User: How can a nanobody grip a helical surface where aromatic rings lie among charged side chains? The target is ribose-5-phosphate isomerase from Clostridiaceae.

Target sequence: MFCERKYENIINILCKAKGVSKKELMNVLEEEECEYLFFLLLKKYNCLDEERLMKDFNLKNVENKSKIAEEKFFVNHQFREGYFEVLNHIKKIG

Starting nanobody: QVQLVESGGGLVQAGDSLRLSCAASGLTSSIKTMGWFRQAPGREREFVASISVELGFTYGTDSVKGRFAISRDNAKNTMYLQMNSLKPEDTAVYYCAAARVFSTNDKYDYWGQGTQVTVSS

Structure prediction before any mutation:
Amino acid sequence: MFCERKYENIINILCKAKGVSKKELMNVLEEEECEYLFFLLLKKYNCLDEERLMKDFNLKNVENKSKIAEEKFFVNHQFREGYFEVLNHIKKIG
Amino acid sequence: QVQLVESGGGLVQAGDSLRLSCAASGLTSSIKTMGWFRQAPGREREFVASISVELGFTYGTDSVKGRFAISRDNAKNTMYLQMNSLKPEDTAVYYCAAARVFSTNDKYDYWGQGTQVTVSS
């Protein structure tokens, strides 16, 4: 179930955490690990939508990349810790 | 105390589907991952698939990708393994397991007794 308000809140929280605008967030998401973390955060809150992400951020192959991100979560400790660090920021603001 | 009980095994023919269940009791908040393993006679126990308990993220080994799907019903504390397009090489005792870490192949702390799956050609 997609929630417009949660989607926008996650984006705003990420912008605040990174000290960037929404436009600058697009550049941050060009980095593979940042894109993967973004997908996992959106998946947790049931806001992962390929059409919306293409429209807002020009992100492609979302379903396949999110599966790769899930696998990376299980096999890469540093990536997993990065995910929880951002998730904790979201929960604090929340 | 964590207890895991597998069910749903049996004898099926190649190409059939089967769904295994793992009923869990005594799970604490320290349990991060549940998973399925299998062991054929004379072979080492091998990882099949895992699911993060709170997050629902999944990982499956290459040999079963596209055929097996792991899932979990949090309300019933039950994990499932949907097995499709079964092959004779899938014949094994299947075990469910639980771990206090997010890992695909590291130590799992708790194990079930296993359920037999036999796939005839």

Reply: It has to cover the rings while leaving nearby charges paired or in water. With each chain numbered sequentially, binder L55, F57 and Y59 in the CDR2 loop and F102 and T104 in CDR3 meet a patch containing target F73, F74, Y83 and F84. The binder's framework K65 forms a salt bridge with target E71. All structures, and all verdicts on whether a mutation helps or harms binding, are computed rather than measured. Each candidate is compared with the template, the best design so far.

User: Binder T58 in CDR2 makes a backbone hydrogen bond to target E70, and S103 in CDR3 grazes target F74. What do T58->K and S103->W do?

Reply: The calculation strongly disfavors them and finds no reliable binding pose. The added charge or the bulky ring may fit poorly.

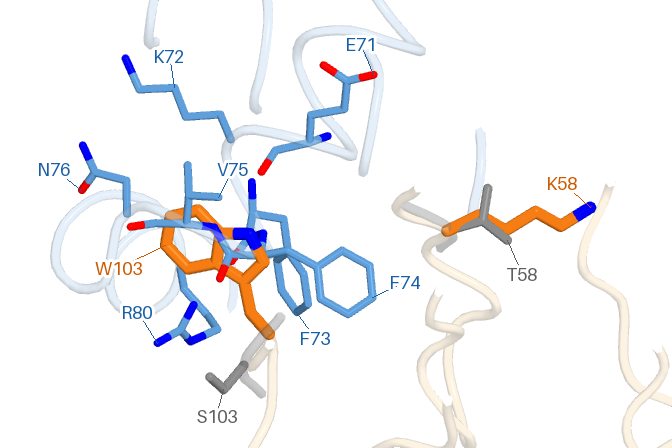
T58->K and S103->W laid onto the template's pose near target F74, V75 and R80, with old side chains gray, new ones orange and target residues blue. Here and below, any dashes link polar atoms that lie close in one sampled model; the text counts only contacts that most of the models share.

User: Binder L55 rests against target F73 and F84, and F57 against target L40, E70, F73 and Y83. How about L55->I with F57->Y?

Reply: This pair is heavily disfavored, and its placement is uncertain. Isoleucine branches nearer the backbone and tyrosine adds a hydroxyl, either of which could upset close packing.

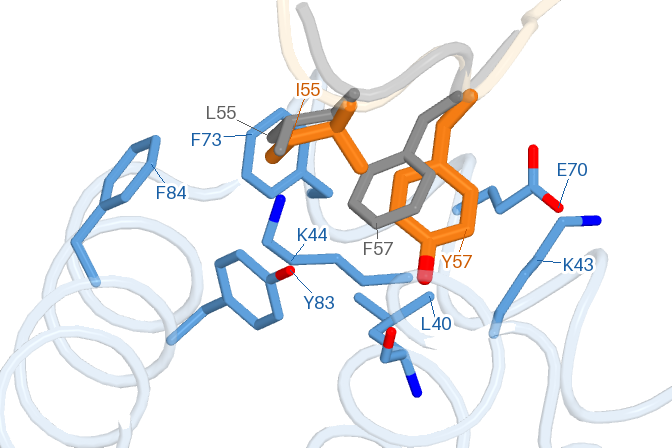
L55->I and F57->Y overlaid on the template's pose beside target L40, F73, Y83 and F84.

User: What if F57->I changes that same ring while T58->M replaces the threonine bonded to target E70?

Reply: The candidate is disfavored by a wide margin. No dependable contacts emerge, though isoleucine plausibly cannot fill the space a flat ring occupies.

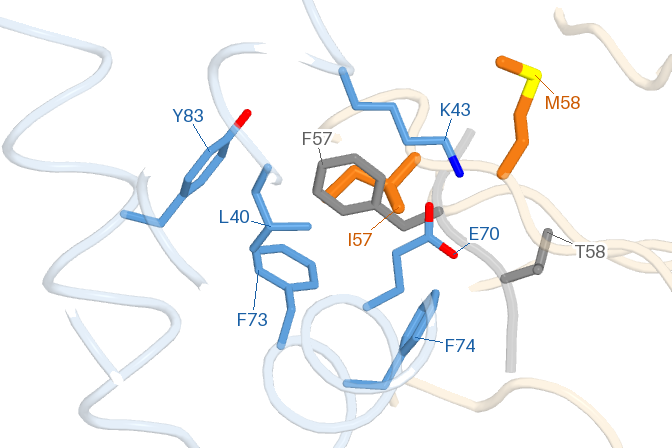
F57->I and T58->M with target L40, E70, F73 and Y83.

User: In CDR3, F102 lies against target F73, R80 and F84, and T104 against target F74. What about F102->L and T104->V?

Reply: The calculation sharply disfavors them and cannot place the binder with confidence. Both replacements are hydrophobic, which suggests that this patch asks for shape as well as greasiness.

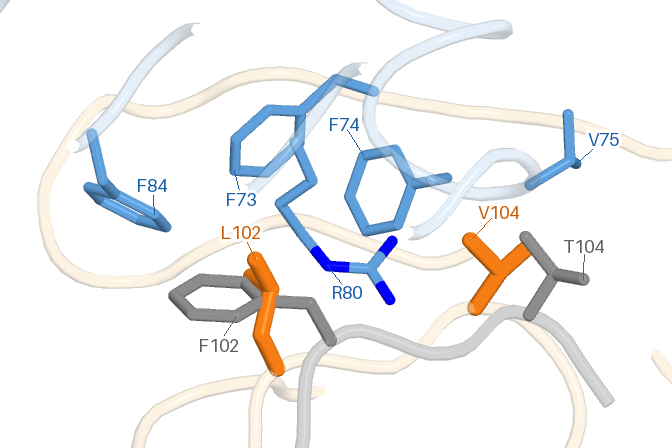
F102->L and T104->V set onto the template's pose by target F73, F74, R80 and F84.

User: Returning to the CDR2 pair that shares target F73, how do L55->V and F57->Y fare?

Reply: They are strongly disfavored, with no trustworthy pose. Tyrosine recurs here as a suspect, but the shorter valine could equally be responsible.

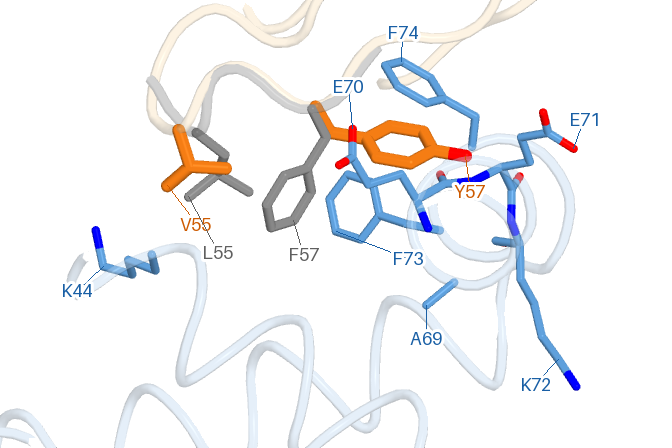
L55->V and F57->Y superimposed on the template's pose near target K44, E70 and F73.

User: And L55->K with F57->G, at those same packing positions?

Reply: That combination is greatly disfavored and yields no convincing complex. Glycine removes the side chain and lysine brings charge toward aromatic rings, so hydrophobic packing probably suffers.

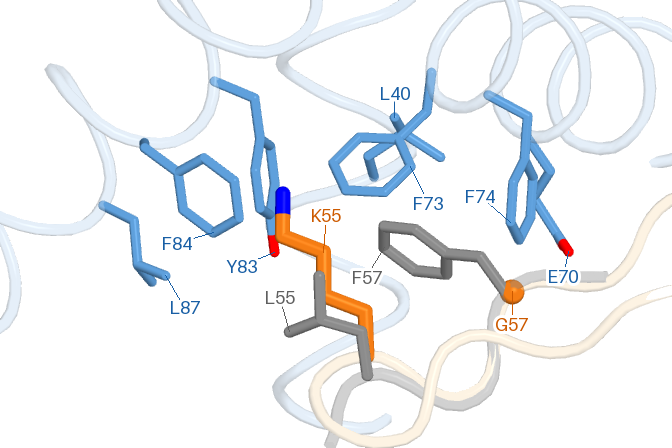
L55->K and F57->G laid onto the template's pose among target L40, F73, Y83 and F84.

User: Binder S50 in CDR2 brushes target F74, while L55 and F102 both contact target F73 and F84. What follows from S50->R, L55->F and F102->S?

Reply: The calculation heavily disfavors the trio, leaving the pose unresolved. A ring added at 55 apparently cannot offset losing one at 102 and adding a long cation, and may itself fit badly.

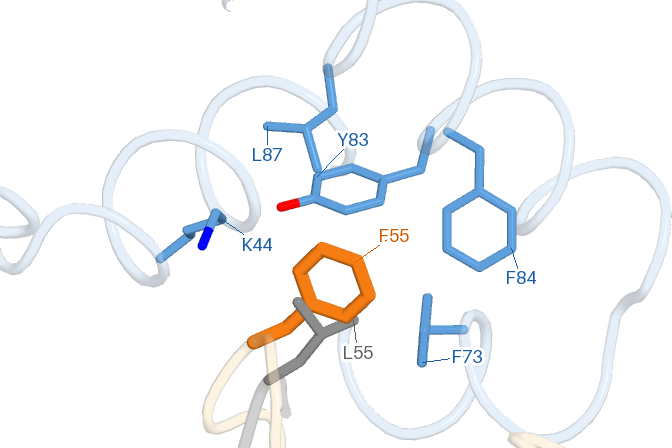
L55->F beside target F73, Y83 and F84.

User: T33 in CDR1 lightly touches target F74, and T58 bonds to target E70. What about T33->N with T58->M?

Reply: These are strongly disfavored, with no reliable placement. The old contacts do not explain why, since a backbone bond could in principle survive the swap.

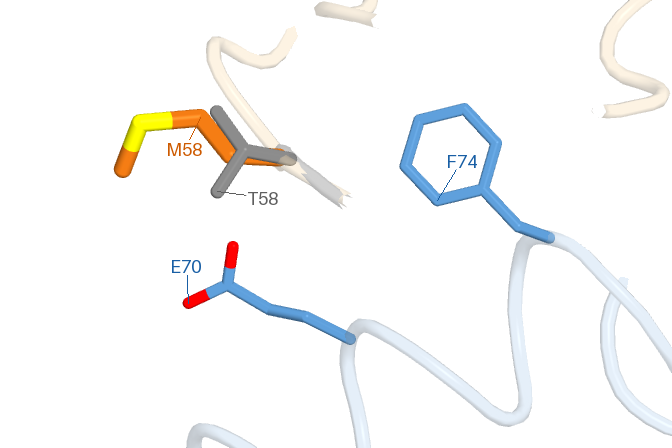
T58->M with target E70 and F74.

User: S52 in CDR2 grazes target F74, V101 in CDR3 has no lasting contact, and T104 leans on target F74. How do S52->A, V101->S and T104->P fare?

Reply: The calculation favors them, and this candidate becomes the template. A52 still grazes target F74, P104 packs against it, and binder F57 gains contact with target K43. Proline may steady CDR3, although no single mutation can take the credit.

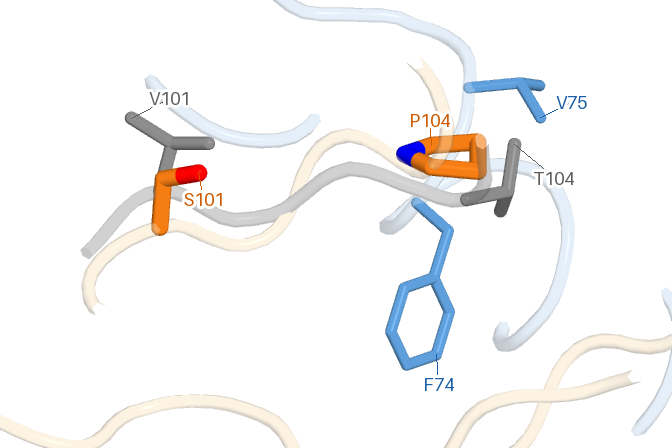
T104->P and V101->S with target F74 and V75.

User: Binder F57 now contacts target L40, K43, E70, F73, F74 and Y83, F102 keeps its partners, and P104 covers target F74. What do F57->Y, F102->I and P104->I do?

Reply: Together they are sharply disfavored, and no clear pose results. Altering both rings while releasing proline's constraint may disturb too much packing.

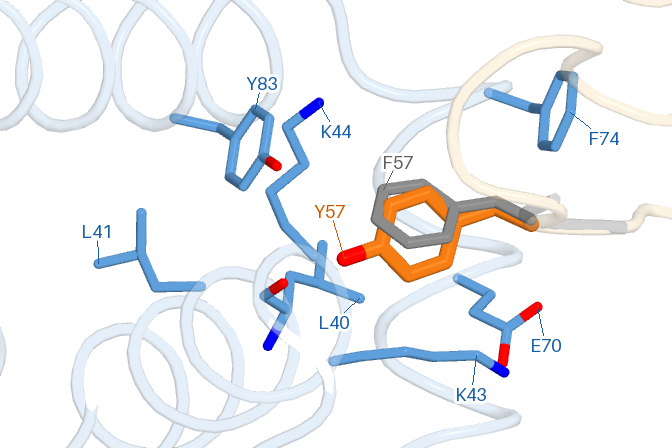
F57->Y overlaid on the template's pose near target L40, K43, E70 and Y83.

User: Consider S50->K, at the edge of target F74, with F102->R, replacing the ring against target F73, R80 and F84.

Reply: The calculation disfavors this by a large margin. The binder's position is uncertain, but arginine at 102 might be repelled by target R80, and lysine at 50 might crowd the patch.

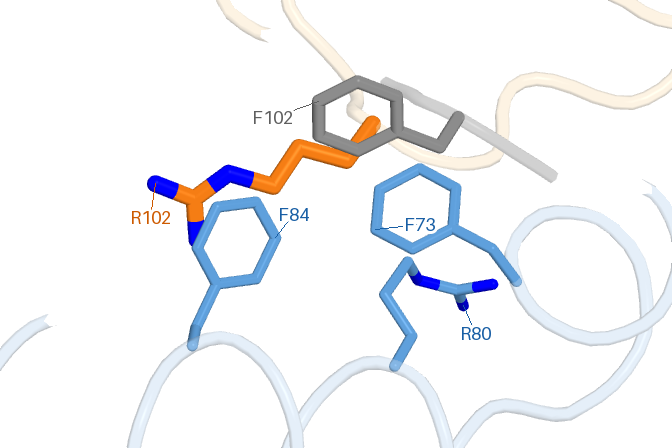
F102->R with target F73, R80 and F84.

User: K32 in CDR1 has no persistent target contact. What if K32->R accompanies F102->S at that same ring?

Reply: This is strongly disfavored, without a credible pose. Since K32->R keeps its charge and replaces no steady contact, losing the ring is the likelier cause.

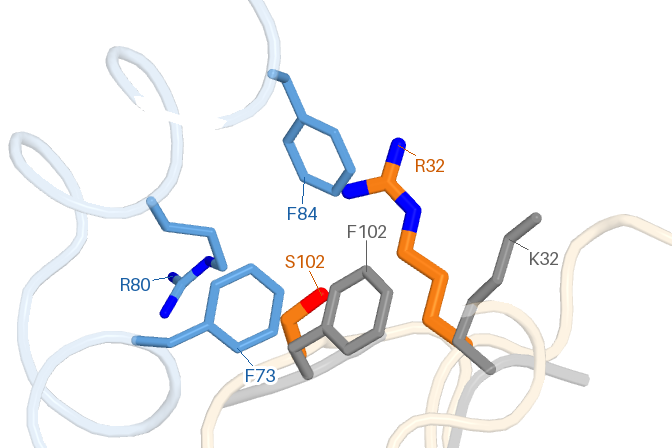
F102->S and K32->R, shown with target F73, R80 and F84.

User: How about T33->M, beside target F74, with F57->D and F102->V at the two rings touching target F73?

Reply: The set is heavily disfavored, and the model settles on no firm arrangement. Both rings disappear, and aspartate may also repel target E70.

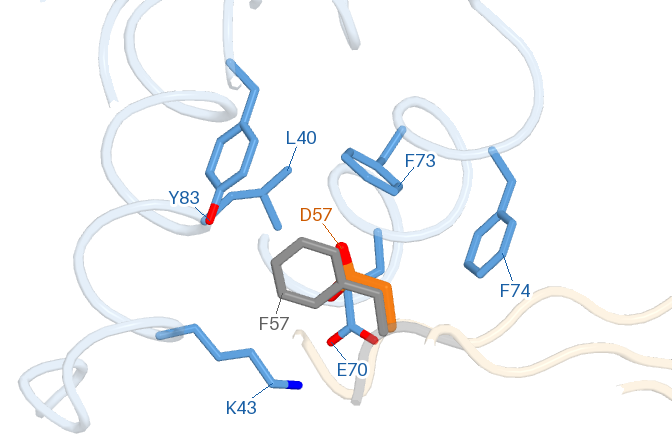
F57->D set onto the template's pose by target K43, E70, F73 and Y83.

User: In CDR2, G56 skims target E70 and Y59 packs against target E71, F74 and V75. What happens with G56->Y and Y59->L, plus F102->I at the ring beside target F84?

Reply: The calculation greatly disfavors them. Y56 only skims target E70, L59 loses target V75, and I102 trades target F84 for F74. The aliphatic replacements seem to cover the patch less well than rings, and the new tyrosine adds little contact.

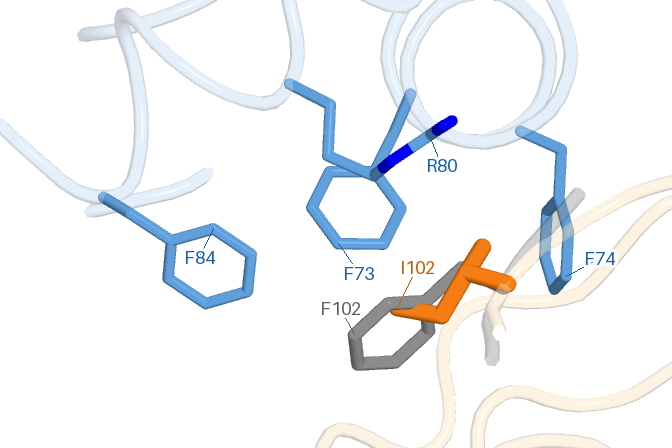
F102->I among target F73, F74, R80 and F84.

User: E54 in CDR2 has no steady partner, and P104 sits on target F74. What of E54->Y with P104->A?

Reply: This candidate is strongly disfavored. Y54 finds no partner and A104 still meets target F74, so the contacts offer no explanation. Lost loop rigidity or lost negative charge could matter.

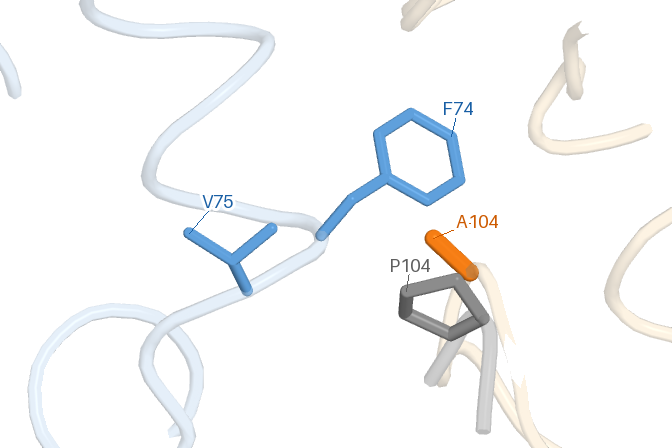
P104->A beside target F74 and V75.

User: Binder L55 now lies against target K44, F73 and F84, and F57 occupies the site around target L40 and Y83. What about L55->E with F57->W?

Reply: The pair is favored by the calculation and joins the template. E55 only brushes target F73 and F84, while W57 packs against target L40, K43, E70, F73 and Y83. The larger ring may fill that site better, and glutamate may suit the nearby target K44, but their effects cannot be separated.

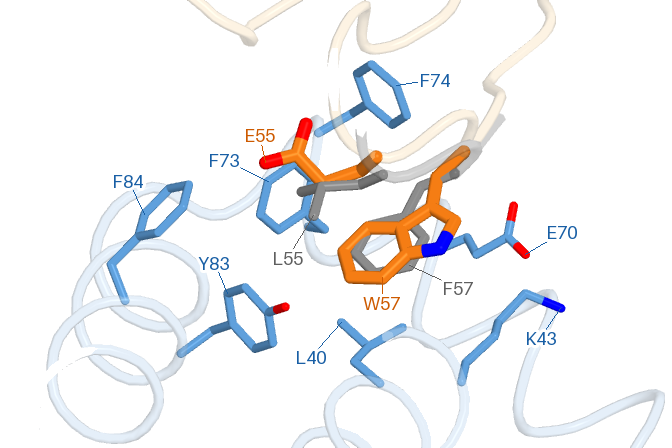
F57->W and L55->E with target L40, K43, F73, Y83 and F84.

User: Binder T58 now bonds through its backbone to target K67 and E70, with a further hydrogen bond to K67. F102 still meets target F73, R80 and F84, and S103 grazes target F74 and R80. How do T58->H, F102->Y and S103->Q fare?

Reply: The calculation disfavors them. Y102 keeps the same partners, and Q103 packs against target V75 and hydrogen bonds to its backbone and to target R80. However, H58 retains only the bond to target E70, so losing K67 may outweigh those gains.

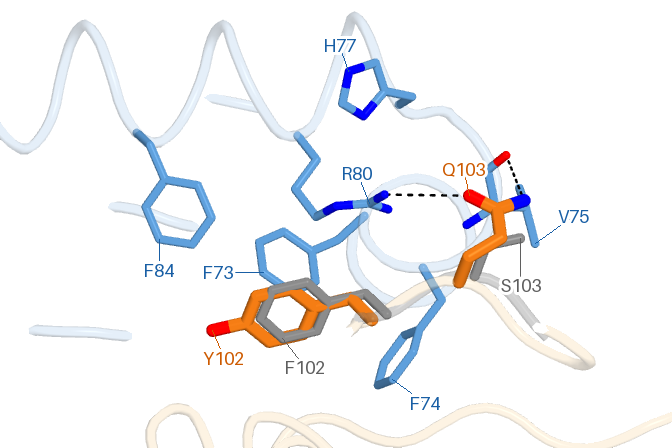
F102->Y and S103->Q near target F73, V75, R80 and F84.

User: With W57 spanning the site from target L40 to Y83, and Y59 on target E71, F74 and V75, what do W57->A and Y59->N do?

Reply: They are heavily disfavored. A57 reaches only target E70 and F73, and N59 only target F74. Binder E55 now packs against target F73, Y83 and F84, probably a poor substitute for a ring. Binder E54 also loses a salt bridge to target K44, and P104 its contact with target V75.

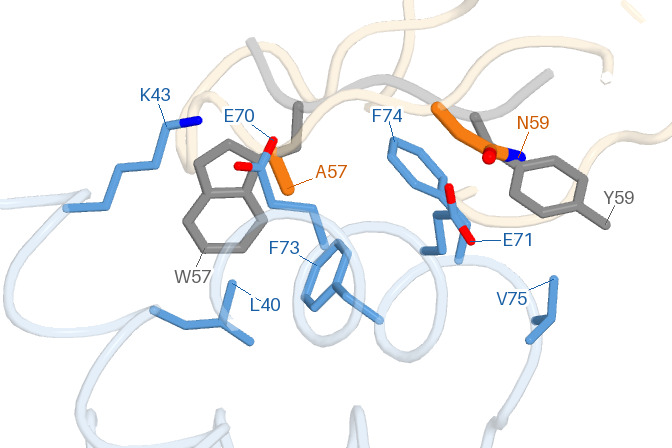
W57->A and Y59->N with target L40, E70, F73 and F74.

User: T58 bonds to target K67 and E70, while Y59 and P104 share target F74 and V75. What about T58->Q, Y59->F and P104->I?

Reply: This combination is disfavored by the calculation. F59 preserves the tyrosine's packing, but Q58 loses target K67 and I104 only grazes target F74 and V75. Those two losses are the likelier causes.

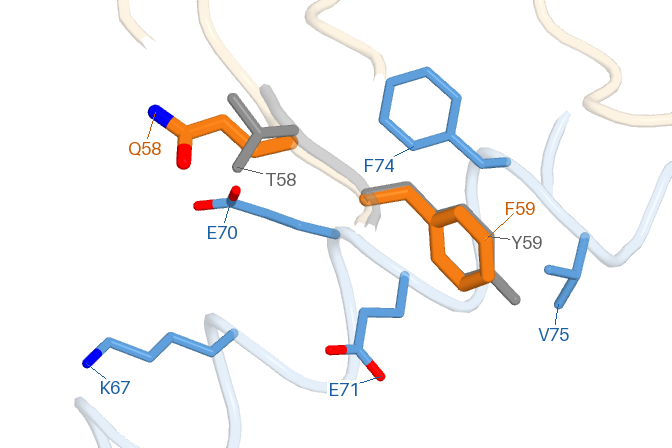
Y59->F and T58->Q beside target K67, E70, E71 and F74.

User: Which design comes out best overall?

Reply: The template carrying S52->A, L55->E, F57->W, V101->S and T104->P, which the calculation strongly favors over the start.

Its sequence: QVQLVESGGGLVQAGDSLRLSCAASGLTSSIKTMGWFRQAPGREREFVASIAVEEGWTYGTDSVKGRFAISRDNAKNTMYLQMNSLKPEDTAVYYCAAARSFSPNDKYDYWGQGTQVTVSS

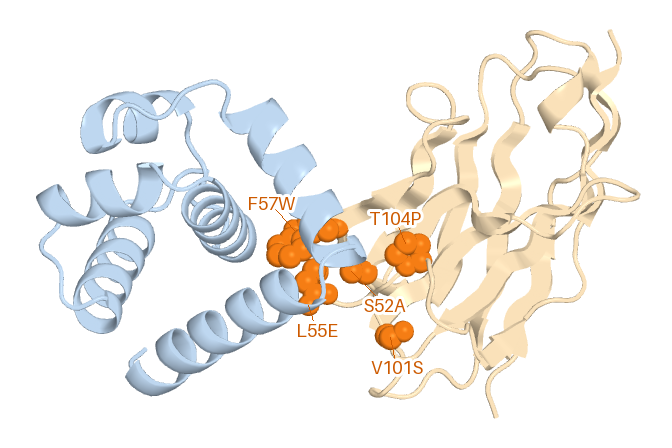
The whole final complex, with the target pale blue, the binder pale orange and side chains that differ from the start as orange spheres.

User: What does this target want from a binder?

Reply: The predictions favor an aromatic core: W57 against target L40, K43, E70, F73 and Y83, F102 against target F73, R80 and F84, and Y59 over target E71, F74 and V75. Compact A52 and rigid P104 complete the cover of target F74. Around that core they favor polar partners, with T58 bonding to target K67 and E70, E54 pairing with target K44, and K65 with target E71. Binder position 55 need not be hydrophobic, at least alongside W57.

Designs that replace the core rings with small, aliphatic or charged side chains are disfavored, as are those that give up T58 or P104 or put a long cation at 50. Extra hydrogen bonds do not guarantee better predicted binding. Because every candidate combines mutations, these preferences for individual positions remain inferences.